Editing a nanobody against archaeal ribonuclease P protein component 4

Target sequence: MAKKRITNREARRIAQARMARLLDLAAIEVREGREERSRRYVTLARSIGMRTKTPMLKDRPYCKKCMIALIPGHNCRIRLRSDRVVVHCLSCGSVRRIPYLREKRGEQNGQEKETGTDRKRQRPQANNTHR

Starting nanobody: QVQLQESGGGLVQPGGSLRLSCAASGRISRISAGSWFRQAPGKEREFVAVASESGDTIFYADSVQGRFTVSRDDAKNTVYLQMNSLKPEDTAVYYCAILGRDSSGRPVLYWGQGTQVTVSS

Predicted complex (target, then binder):
Amino acid sequence: MAKKRITNREARRIAQARMARLLDLAAIEVREGREERSRRYVTLARSIGMRTKTPMLKDRPYCKKCMIALIPGHNCRIRLRSDRVVVHCLSCGSVRRIPYLREKRGEQNGQEKETGTDRKRQRPQANNTHR
Amino acid sequence: QVQLQESGGGLVQPGGSLRLSCAASGRISRISAGSWFRQAPGKEREFVAVASESGDTIFYADSVQGRFTVSRDDAKNTVYLQMNSLKPEDTAVYYCAILGRDSSGRPVLYWGQGTQVTVSS
């Protein structure tokens, strides 16, 4: 009787291969107009990654809000701003800013900051925002 | 005060490969994102690839997926674009765009001058 035993490294390799195929299928489904099937493949790939502690593939992006595979030039738009990459999912309308840079408290400013004064005129505005 | 040195362009036959490099020098403290755009004659500049510092964020335009690889060497403040299986429609001026911070911590977007890539027999 053959023993059924795989190492953690082998299990992770198997998981990566399955996740890559699912994410490639998810992109195909977007191109074929089947958005819900794309979301199901992405969701399954995420489940495999969570169960096997395998990170998602960085070069197979998906929308963090609606779980659809993202294809720049097809269902999403990538733009650069002075302080971030902006990813606009055209399927659900969400906008993600990467890297998400946290602003200092003074720049985040509720009005209760006592910032009602500008001595110098310059407040070069660096937009560093988390979430 | 920040200079981008782009290199690696040129003339190549279809099916060939090129590696573009974009090195940032001067008063820049780190790169938050390195990216590539291209502009063919008579067309608008279009997105090619981006690799950012945070998260799982590597994106490729649909037209280059599987053929191009973007990468970064943060110690050298350099961004690369490996272009394989080149096609005539890849012919364009390729621009490096680096999102970083100057020495004062202000976010700054830098653009290279562009390097010509020509794919023809």
């Amino acid at each position: 009787m053959a023993k059924k035993r795989i190492t953690n490294r082998e299990a992770r390799r198997i998981a990566q291969a399955r996740m890559a195929r699912l994410l490639d299928l998810a992109a195909i489904e977007v191109r074929e107009g089947r958005e819900e099937r794309s979301r199901r493949y992405v969701t399954l790939a995420r489940s495999i990654g969570m169960r096997t502690k395998t990170p998602m593939l960085k070069d197979r992006p998906y929308c963090k809000k609606c779980m659809i595979a993202l294809i720049p030039g097809h269902n999403c738009r990538i733009r650069l701003r002075s302080d971030r990459v902006v990813v606009h999912c055209l399927s659900c309308g969400s906008v993600r800013r990467i890297p998400y840079l946290r602003e200092k408290r003074g720049e985040q400013n509720g009005q209760e900051k006592e910032t009602g004064t500008d001595r110098k005129r310059q407040r070069p505005q660096a937009n560093n925002t988390h979430r | 005060q920040v200079q981008l040195q782009e290199s690696g362009g040129g003339l190549v036959q279809p099916g060939g490969s090129l590696r573009l490099s974009c090195a940032a020098s001067g008063r820049i403290s780190r790169i938050s994102a390195g990216s590539w755009f291209r502009q063919a004659p008579g067309k608008e500049r279009e997105f090619v690839a981006v690799a950012s510092e945070s998260g799982d964020t590597i994106f490729y335009a649909d037209s280059v997926q599987g053929r191009f690889t973007v990468s970064r060497d943060d110690a050298k403040n350099t961004v690369y674009l490996q272009m394989n299986s080149l096609k005539p429609e890849d012919t364009a001026v390729y621009y490096c765009a680096i999102l970083g911070r100057d020495s004062s911590g202000r976010p700054v977007l830098y653009w290279g001058q562009g390097t010509q890539v020509t794919v023809s027999s």

The site spans target strands carrying Ile78, Val87 and Ile98, and nearby loops. In the binder, numbered sequentially rather than by an antibody scheme, CDR2 Phe59 fills a hydrophobic patch, framework Phe37 and Phe47 lie against target Leu80 and Ile78 respectively, and framework Asp62 forms a salt bridge with target Arg31. CDR3 reaches target Asp83 and Arg84. All structures and binding effects here are computed estimates, untested by experiment. Edits always refer to the binder.

The first design, p.Arg106Tyr, replaces a CDR3 arginine that has no stable contact with the target. It is predicted to impair binding. The variant finds no reliable binding position, which the contacts do not explain.

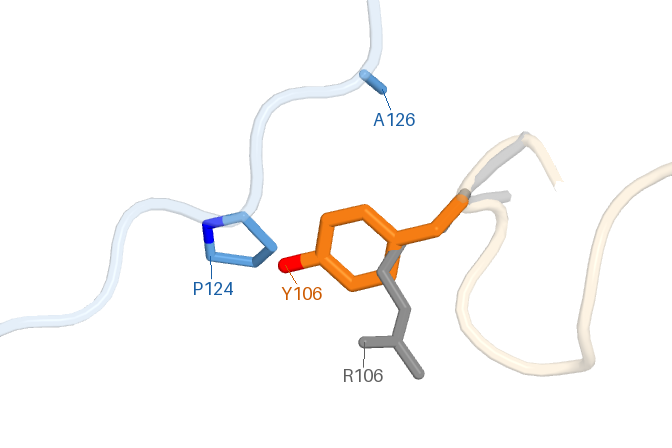
p.Arg106Tyr overlaid on the earlier pose near target Pro124 and Ala126, with the old side chain gray, the new one orange and target residues blue. Each close-up shows one of several predicted models, with close polar atoms joined by dashes; the text follows the consensus of the predictions, so the two can differ.

In p.Leu99Pro, the edited CDR3 leucine rests against target Asp83 and Arg84. Predicted affinity is much higher, making this the best design so far. The binder shifts: its Pro99 meets target Tyr100 and its Ser32 reaches target Leu101, although its Asp56 loses a salt bridge to target Arg96. Proline restricts the backbone and may hold CDR3 in a shape that suits the site.

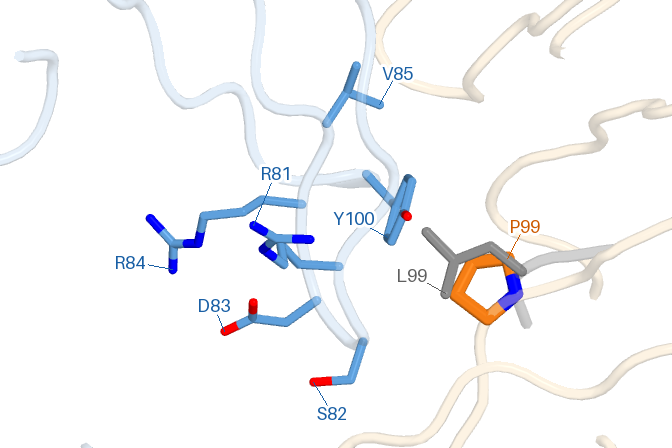
p.Leu99Pro with target Asp83, Arg84 and Tyr100.

With Pro99 carried forward, p.Ile58Leu alters a CDR2 residue touching target Lys58 and Asp59. The edit is predicted to be deleterious. Leucine keeps only the Asp59 contact, and binder Ser32 and Thr57 lose their partners. Branching next to the backbone, as in isoleucine, may help position this stretch.

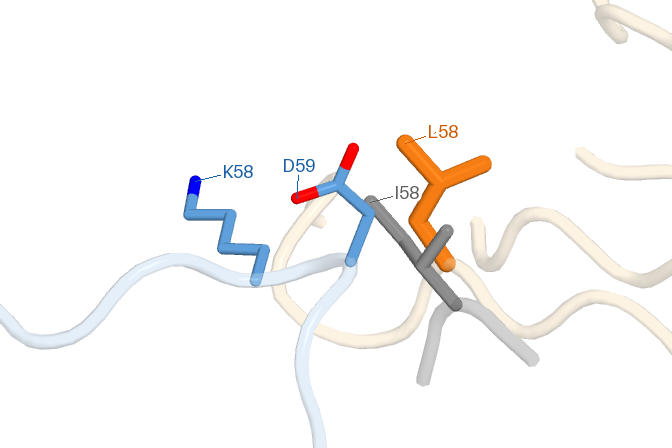
p.Ile58Leu with target Lys58 and Asp59.

Next comes p.Glu53Ser + p.Gly55Asp + p.Ile58Thr + p.Pro99Met. Binder Glu53 grazes target Tyr100 and Leu101, Gly55 grazes target Lys58, and Ile58 and Pro99 sit as described. The combination is expected to reduce affinity. Asp55 gains a backbone hydrogen bond to target Lys58 and Met99 adds target Leu80, but Ser53 has no steady partner and Thr58 only skims the surface. No single edit can be blamed.

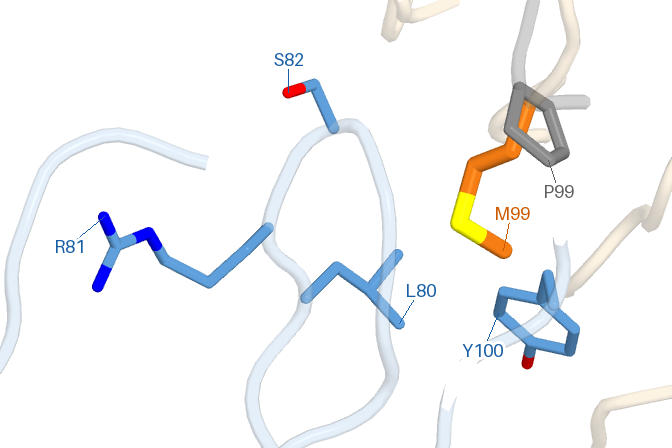
p.Pro99Met with target Leu80 and Tyr100.

In p.Ser35Asp + p.Glu53Pro + p.Asp56Gly + p.Pro107Phe, binder Ser35, Glu53 and Asp56 lightly touch target Leu80, Tyr100 and Lys58 respectively, while CDR3 Pro107 lies against target Ser82 and Asp83. This set is predicted to be highly damaging. No dependable complex emerges, perhaps because backbone flexibility changes in two loops while a charge arrives beside a hydrophobic residue.

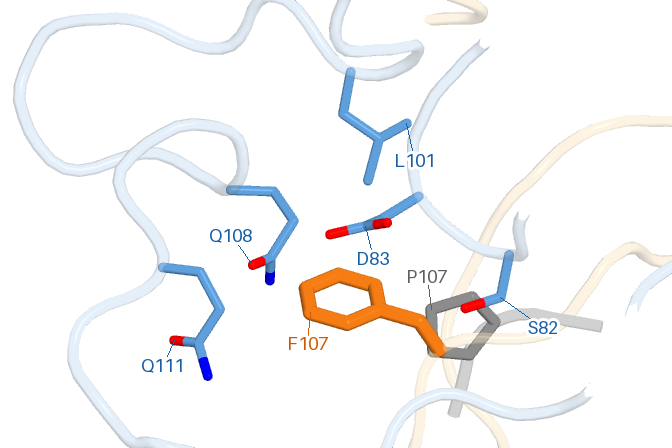
p.Pro107Phe with target Ser82, Asp83 and Leu101.

The edit p.Ser52Thr adds a methyl group to a CDR2 serine that brushes target Tyr100. It is predicted to impair binding severely. Threonine presses against Tyr100 and binder Ser35 hydrogen-bonds to it, but the shifted binder loses contacts with target Val85 and Leu101. There may be little spare room here, so new contacts come at the expense of others.

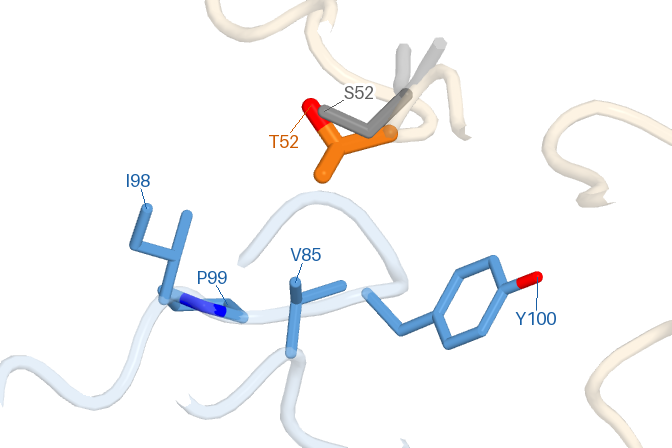
p.Ser52Thr with target Val85, Ile98, Pro99 and Tyr100.

With p.Phe59Asn, the residue replaced nestles among target Pro61, Leu70, Pro72, Ile78 and Val87. Predicted affinity is far lower. The variant has no convincing placement, probably because a small polar amide cannot fill the nonpolar patch that the aromatic ring covers.

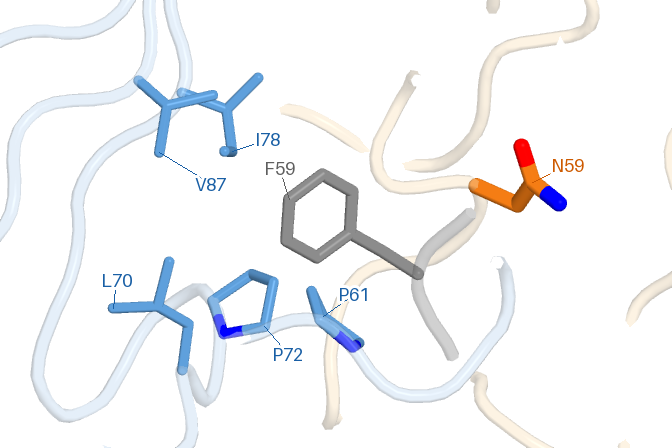
p.Phe59Asn with target Pro61, Leu70, Pro72, Ile78 and Val87.

The design p.Pro107Ile changes only the proline beside target Ser82 and Asp83. It is expected to reduce affinity sharply. Isoleucine keeps Asp83 but trades Ser82 for target Leu101, displacing binder Ser32 from that partner. The proline ring may be needed to shape the loop.

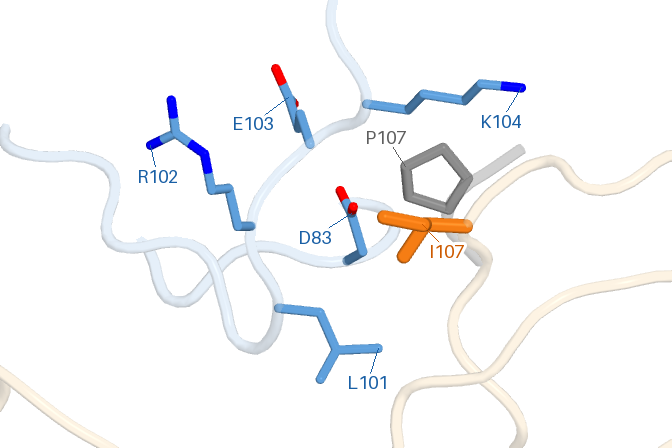
p.Pro107Ile with target Asp83 and Leu101, the old binder overlaid on the new pose.

In p.Pro99Gln, the proline against target Tyr100 is exchanged. This is predicted to be deleterious. Glutamine retains Tyr100, reaches target Leu80 and hydrogen-bonds to the backbone of target Arg81 and Arg84, while binder Thr57 leaves target Val85. Together with the leucine and methionine variants, this suggests that proline's constraint matters more than extra contacts.

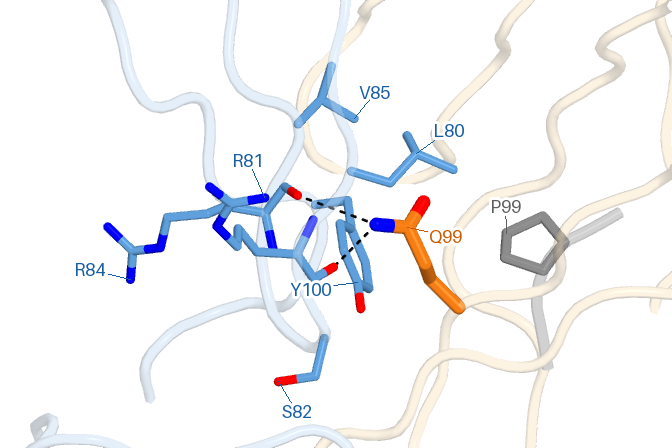
p.Pro99Gln with target Leu80, Arg81, Arg84 and Tyr100.

The edit p.Gly55Arg puts a long, charged side chain where CDR2 glycine just reaches target Lys58. It is predicted to improve binding and joins Pro99 in the best design so far. The arginine only grazes target Lys58 and Arg102, but binder Ser54 gains a backbone hydrogen bond with target Tyr100, and binder Asp56 forms salt bridges with target Lys64 and Arg96. The benefit seems indirect, through repositioning of the loop.

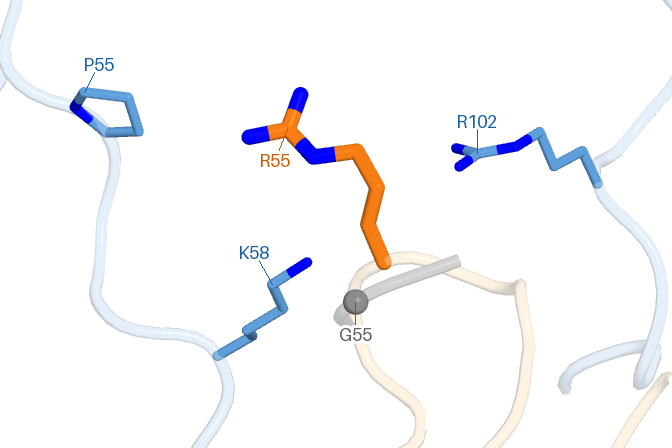
p.Gly55Arg with target Pro55, Lys58 and Arg102.

Next, p.Ser54Pro replaces the serine whose backbone now bonds to target Tyr100. Predicted affinity is lower. Proline touches target Leu101, but the hydrogen bond and the salt bridges of binder Asp56 disappear. Proline lacks a backbone amide hydrogen and restricts the turn, either of which could explain this.

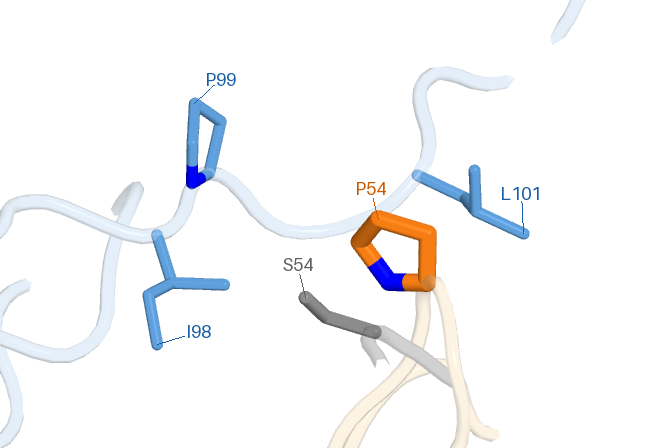
p.Ser54Pro with target Ile98, Pro99 and Leu101, the old binder overlaid on the new pose.

The design p.Pro107Gly removes the ring lying against target Ser82 and Asp83. It is predicted to impair binding. Glycine hardly reaches Ser82 and loses Asp83. Since both a larger and a smaller residue do worse, proline's particular shape and rigidity probably count.

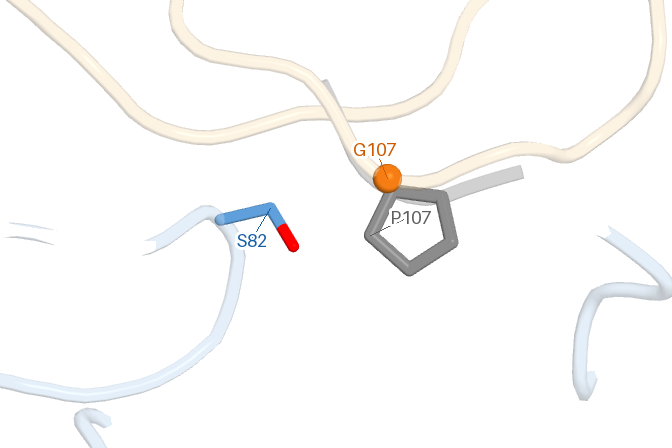
p.Pro107Gly with target Ser82, the old binder overlaid on the new pose.

In p.Arg55Glu + p.Thr57Ile + p.Gly100Ala + p.Arg101Leu, binder Arg55 skims target Lys58 and Arg102, Thr57 touches target Val85, and the two CDR3 residues have no steady partners. The combination is expected to enhance affinity and becomes the best design so far. Ile57 spans target Val85, Ile98 and Tyr100, while Glu55 remains peripheral and binder Ala100 and Leu101 make no lasting contact. Binder Asp56 now pairs with target Lys58 instead of Lys64, and Ser54 loses its hydrogen bond. Broader hydrophobic contact is a plausible cause, though this design cannot separate the edits.

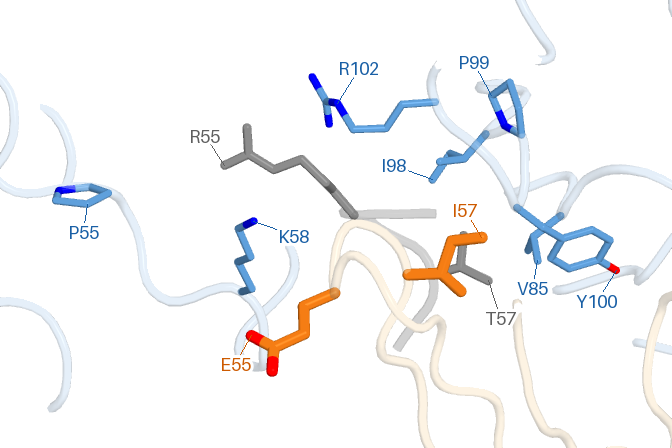
p.Thr57Ile and p.Arg55Glu with target Lys58, Val85, Ile98, Tyr100 and Arg102.

The reversal p.Ile57Thr changes just the isoleucine contacting target Val85, Ile98 and Tyr100. Predicted affinity is lower. Threonine keeps only Ile98, and new hydrogen bonds from binder Ser54 to target Pro99 and Tyr100 do not compensate. This isolates a contribution from Ile57, probably through covering nonpolar surface.

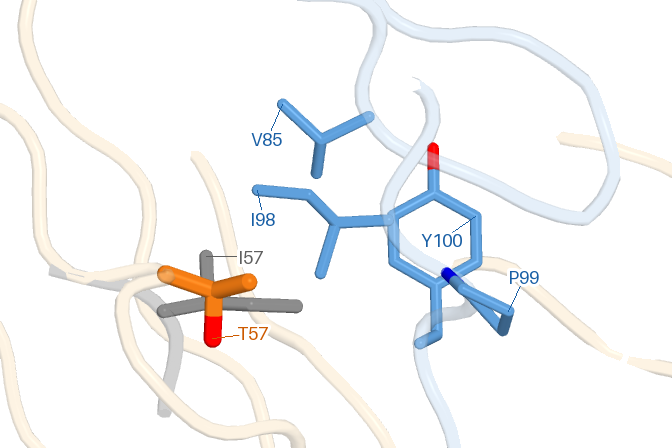
p.Ile57Thr with target Val85, Ile98, Pro99 and Tyr100.

The design p.Ser32Asn + p.Ser35Asp + p.Asp56Asn + p.Leu109Pro alters binder Ser32 against target Leu101, Ser35 and Leu109 at target Leu80, and Asp56 paired with target Lys58. It is predicted to be strongly deleterious. Asn32 and Asp35 both hydrogen-bond with target Tyr100, but Asn56 cannot keep the salt bridge and Pro109 moves to target Ser82. Binder Phe47 also leaves Leu80, and Ile57 loses target Val85 and Tyr100. The polar gains apparently do not repay these losses.

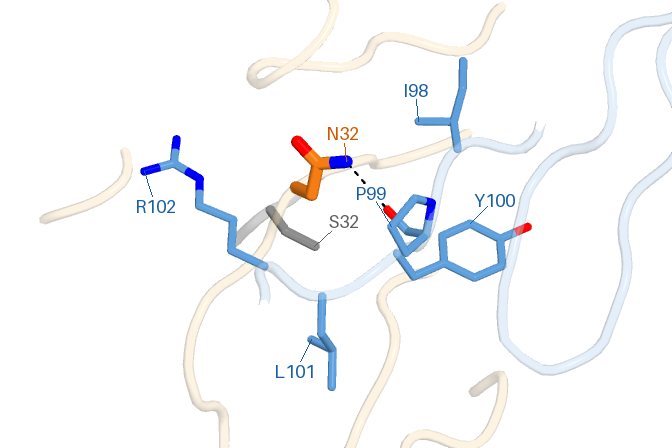
p.Ser32Asn with target Pro99, Tyr100, Leu101 and Arg102, the old binder overlaid on the new pose.

In p.Ser35Val + p.Ser52Ala + p.Asp56Tyr + p.Pro107Val, binder Ser35 brushes target Leu80, Ser52 has no steady partner, Asp56 pairs with target Lys58, and Pro107 touches target Ser82, Asp83 and Glu112. The set is expected to reduce affinity. Val35 meets target Tyr100 and Ala52 grazes it, Tyr56 touches Lys58 without a salt bridge, and Val107 lies against target Asp83 and Leu101. Binder Ser32 loses that leucine, echoing the Ile107 design, though any of these edits could contribute.

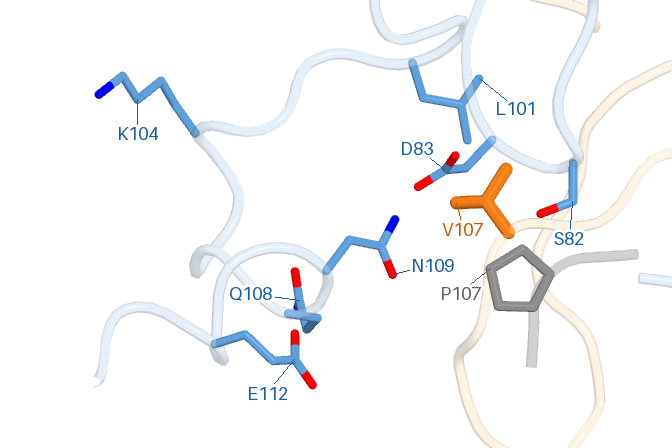
p.Pro107Val with target Ser82, Asp83, Leu101 and Glu112.

The edit p.Ser35Tyr enlarges the CDR1 serine at the edge of target Leu80. Predicted affinity is much lower. No credible binding arrangement results, suggesting that the ring is too bulky for this spot.

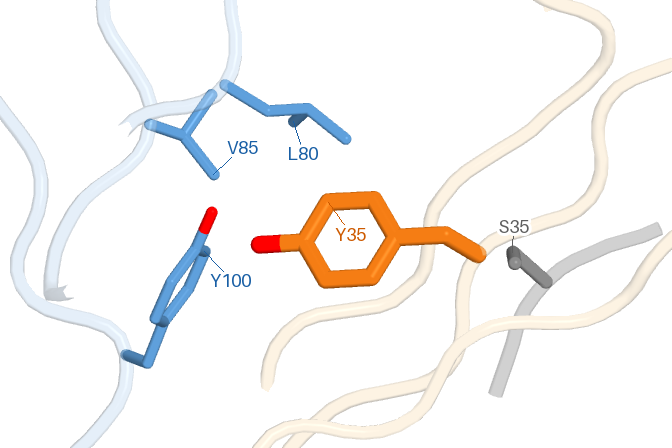
p.Ser35Tyr with target Leu80, Val85 and Tyr100.

The best design overall carries p.Gly55Glu + p.Thr57Ile + p.Leu99Pro + p.Gly100Ala + p.Arg101Leu. It is predicted to bind far better than the start, with a confidently modeled interface.

Its sequence: QVQLQESGGGLVQPGGSLRLSCAASGRISRISAGSWFRQAPGKEREFVAVASESEDIIFYADSVQGRFTVSRDDAKNTVYLQMNSLKPEDTAVYYCAIPALDSSGRPVLYWGQGTQVTVSS

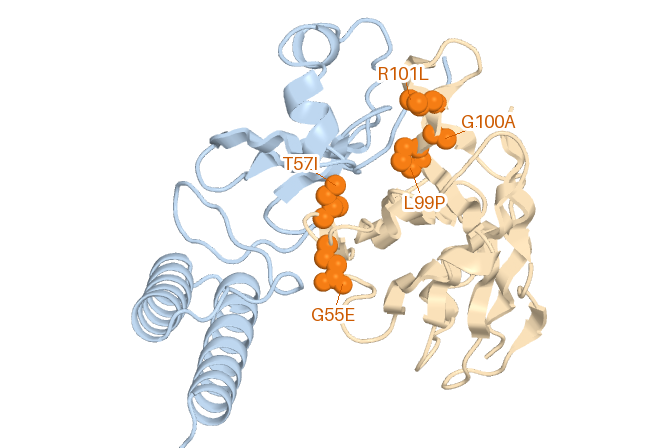
The final complex, with the target pale blue, the binder pale orange and side chains differing from the start as orange spheres.

For this target, the predictions favor a hydrophobic center: aromatic binder Phe59 among target Pro61, Pro72, Ile78 and Val87, and aliphatic Ile57 over target Val85, Ile98 and Tyr100, with Ile58 beside it. Binder Phe37, Phe47 and Leu109 cover target Leu80, while acidic Asp56 and Asp62 pair with target Lys58 and Arg31, although none of these is varied alone. In CDR3, they favor proline at both 99 and 107, facing target Tyr100 and the Ser82–Asp83 loop respectively. Binder position 55 accommodates either charge in improved designs.

The predictions argue against polar replacements at binder positions 57 and 59, added bulk at 35 and 52, proline at 54 and tyrosine at 106. They also disfavor extra hydrogen bonds when the binder must give up its nonpolar contacts to make them.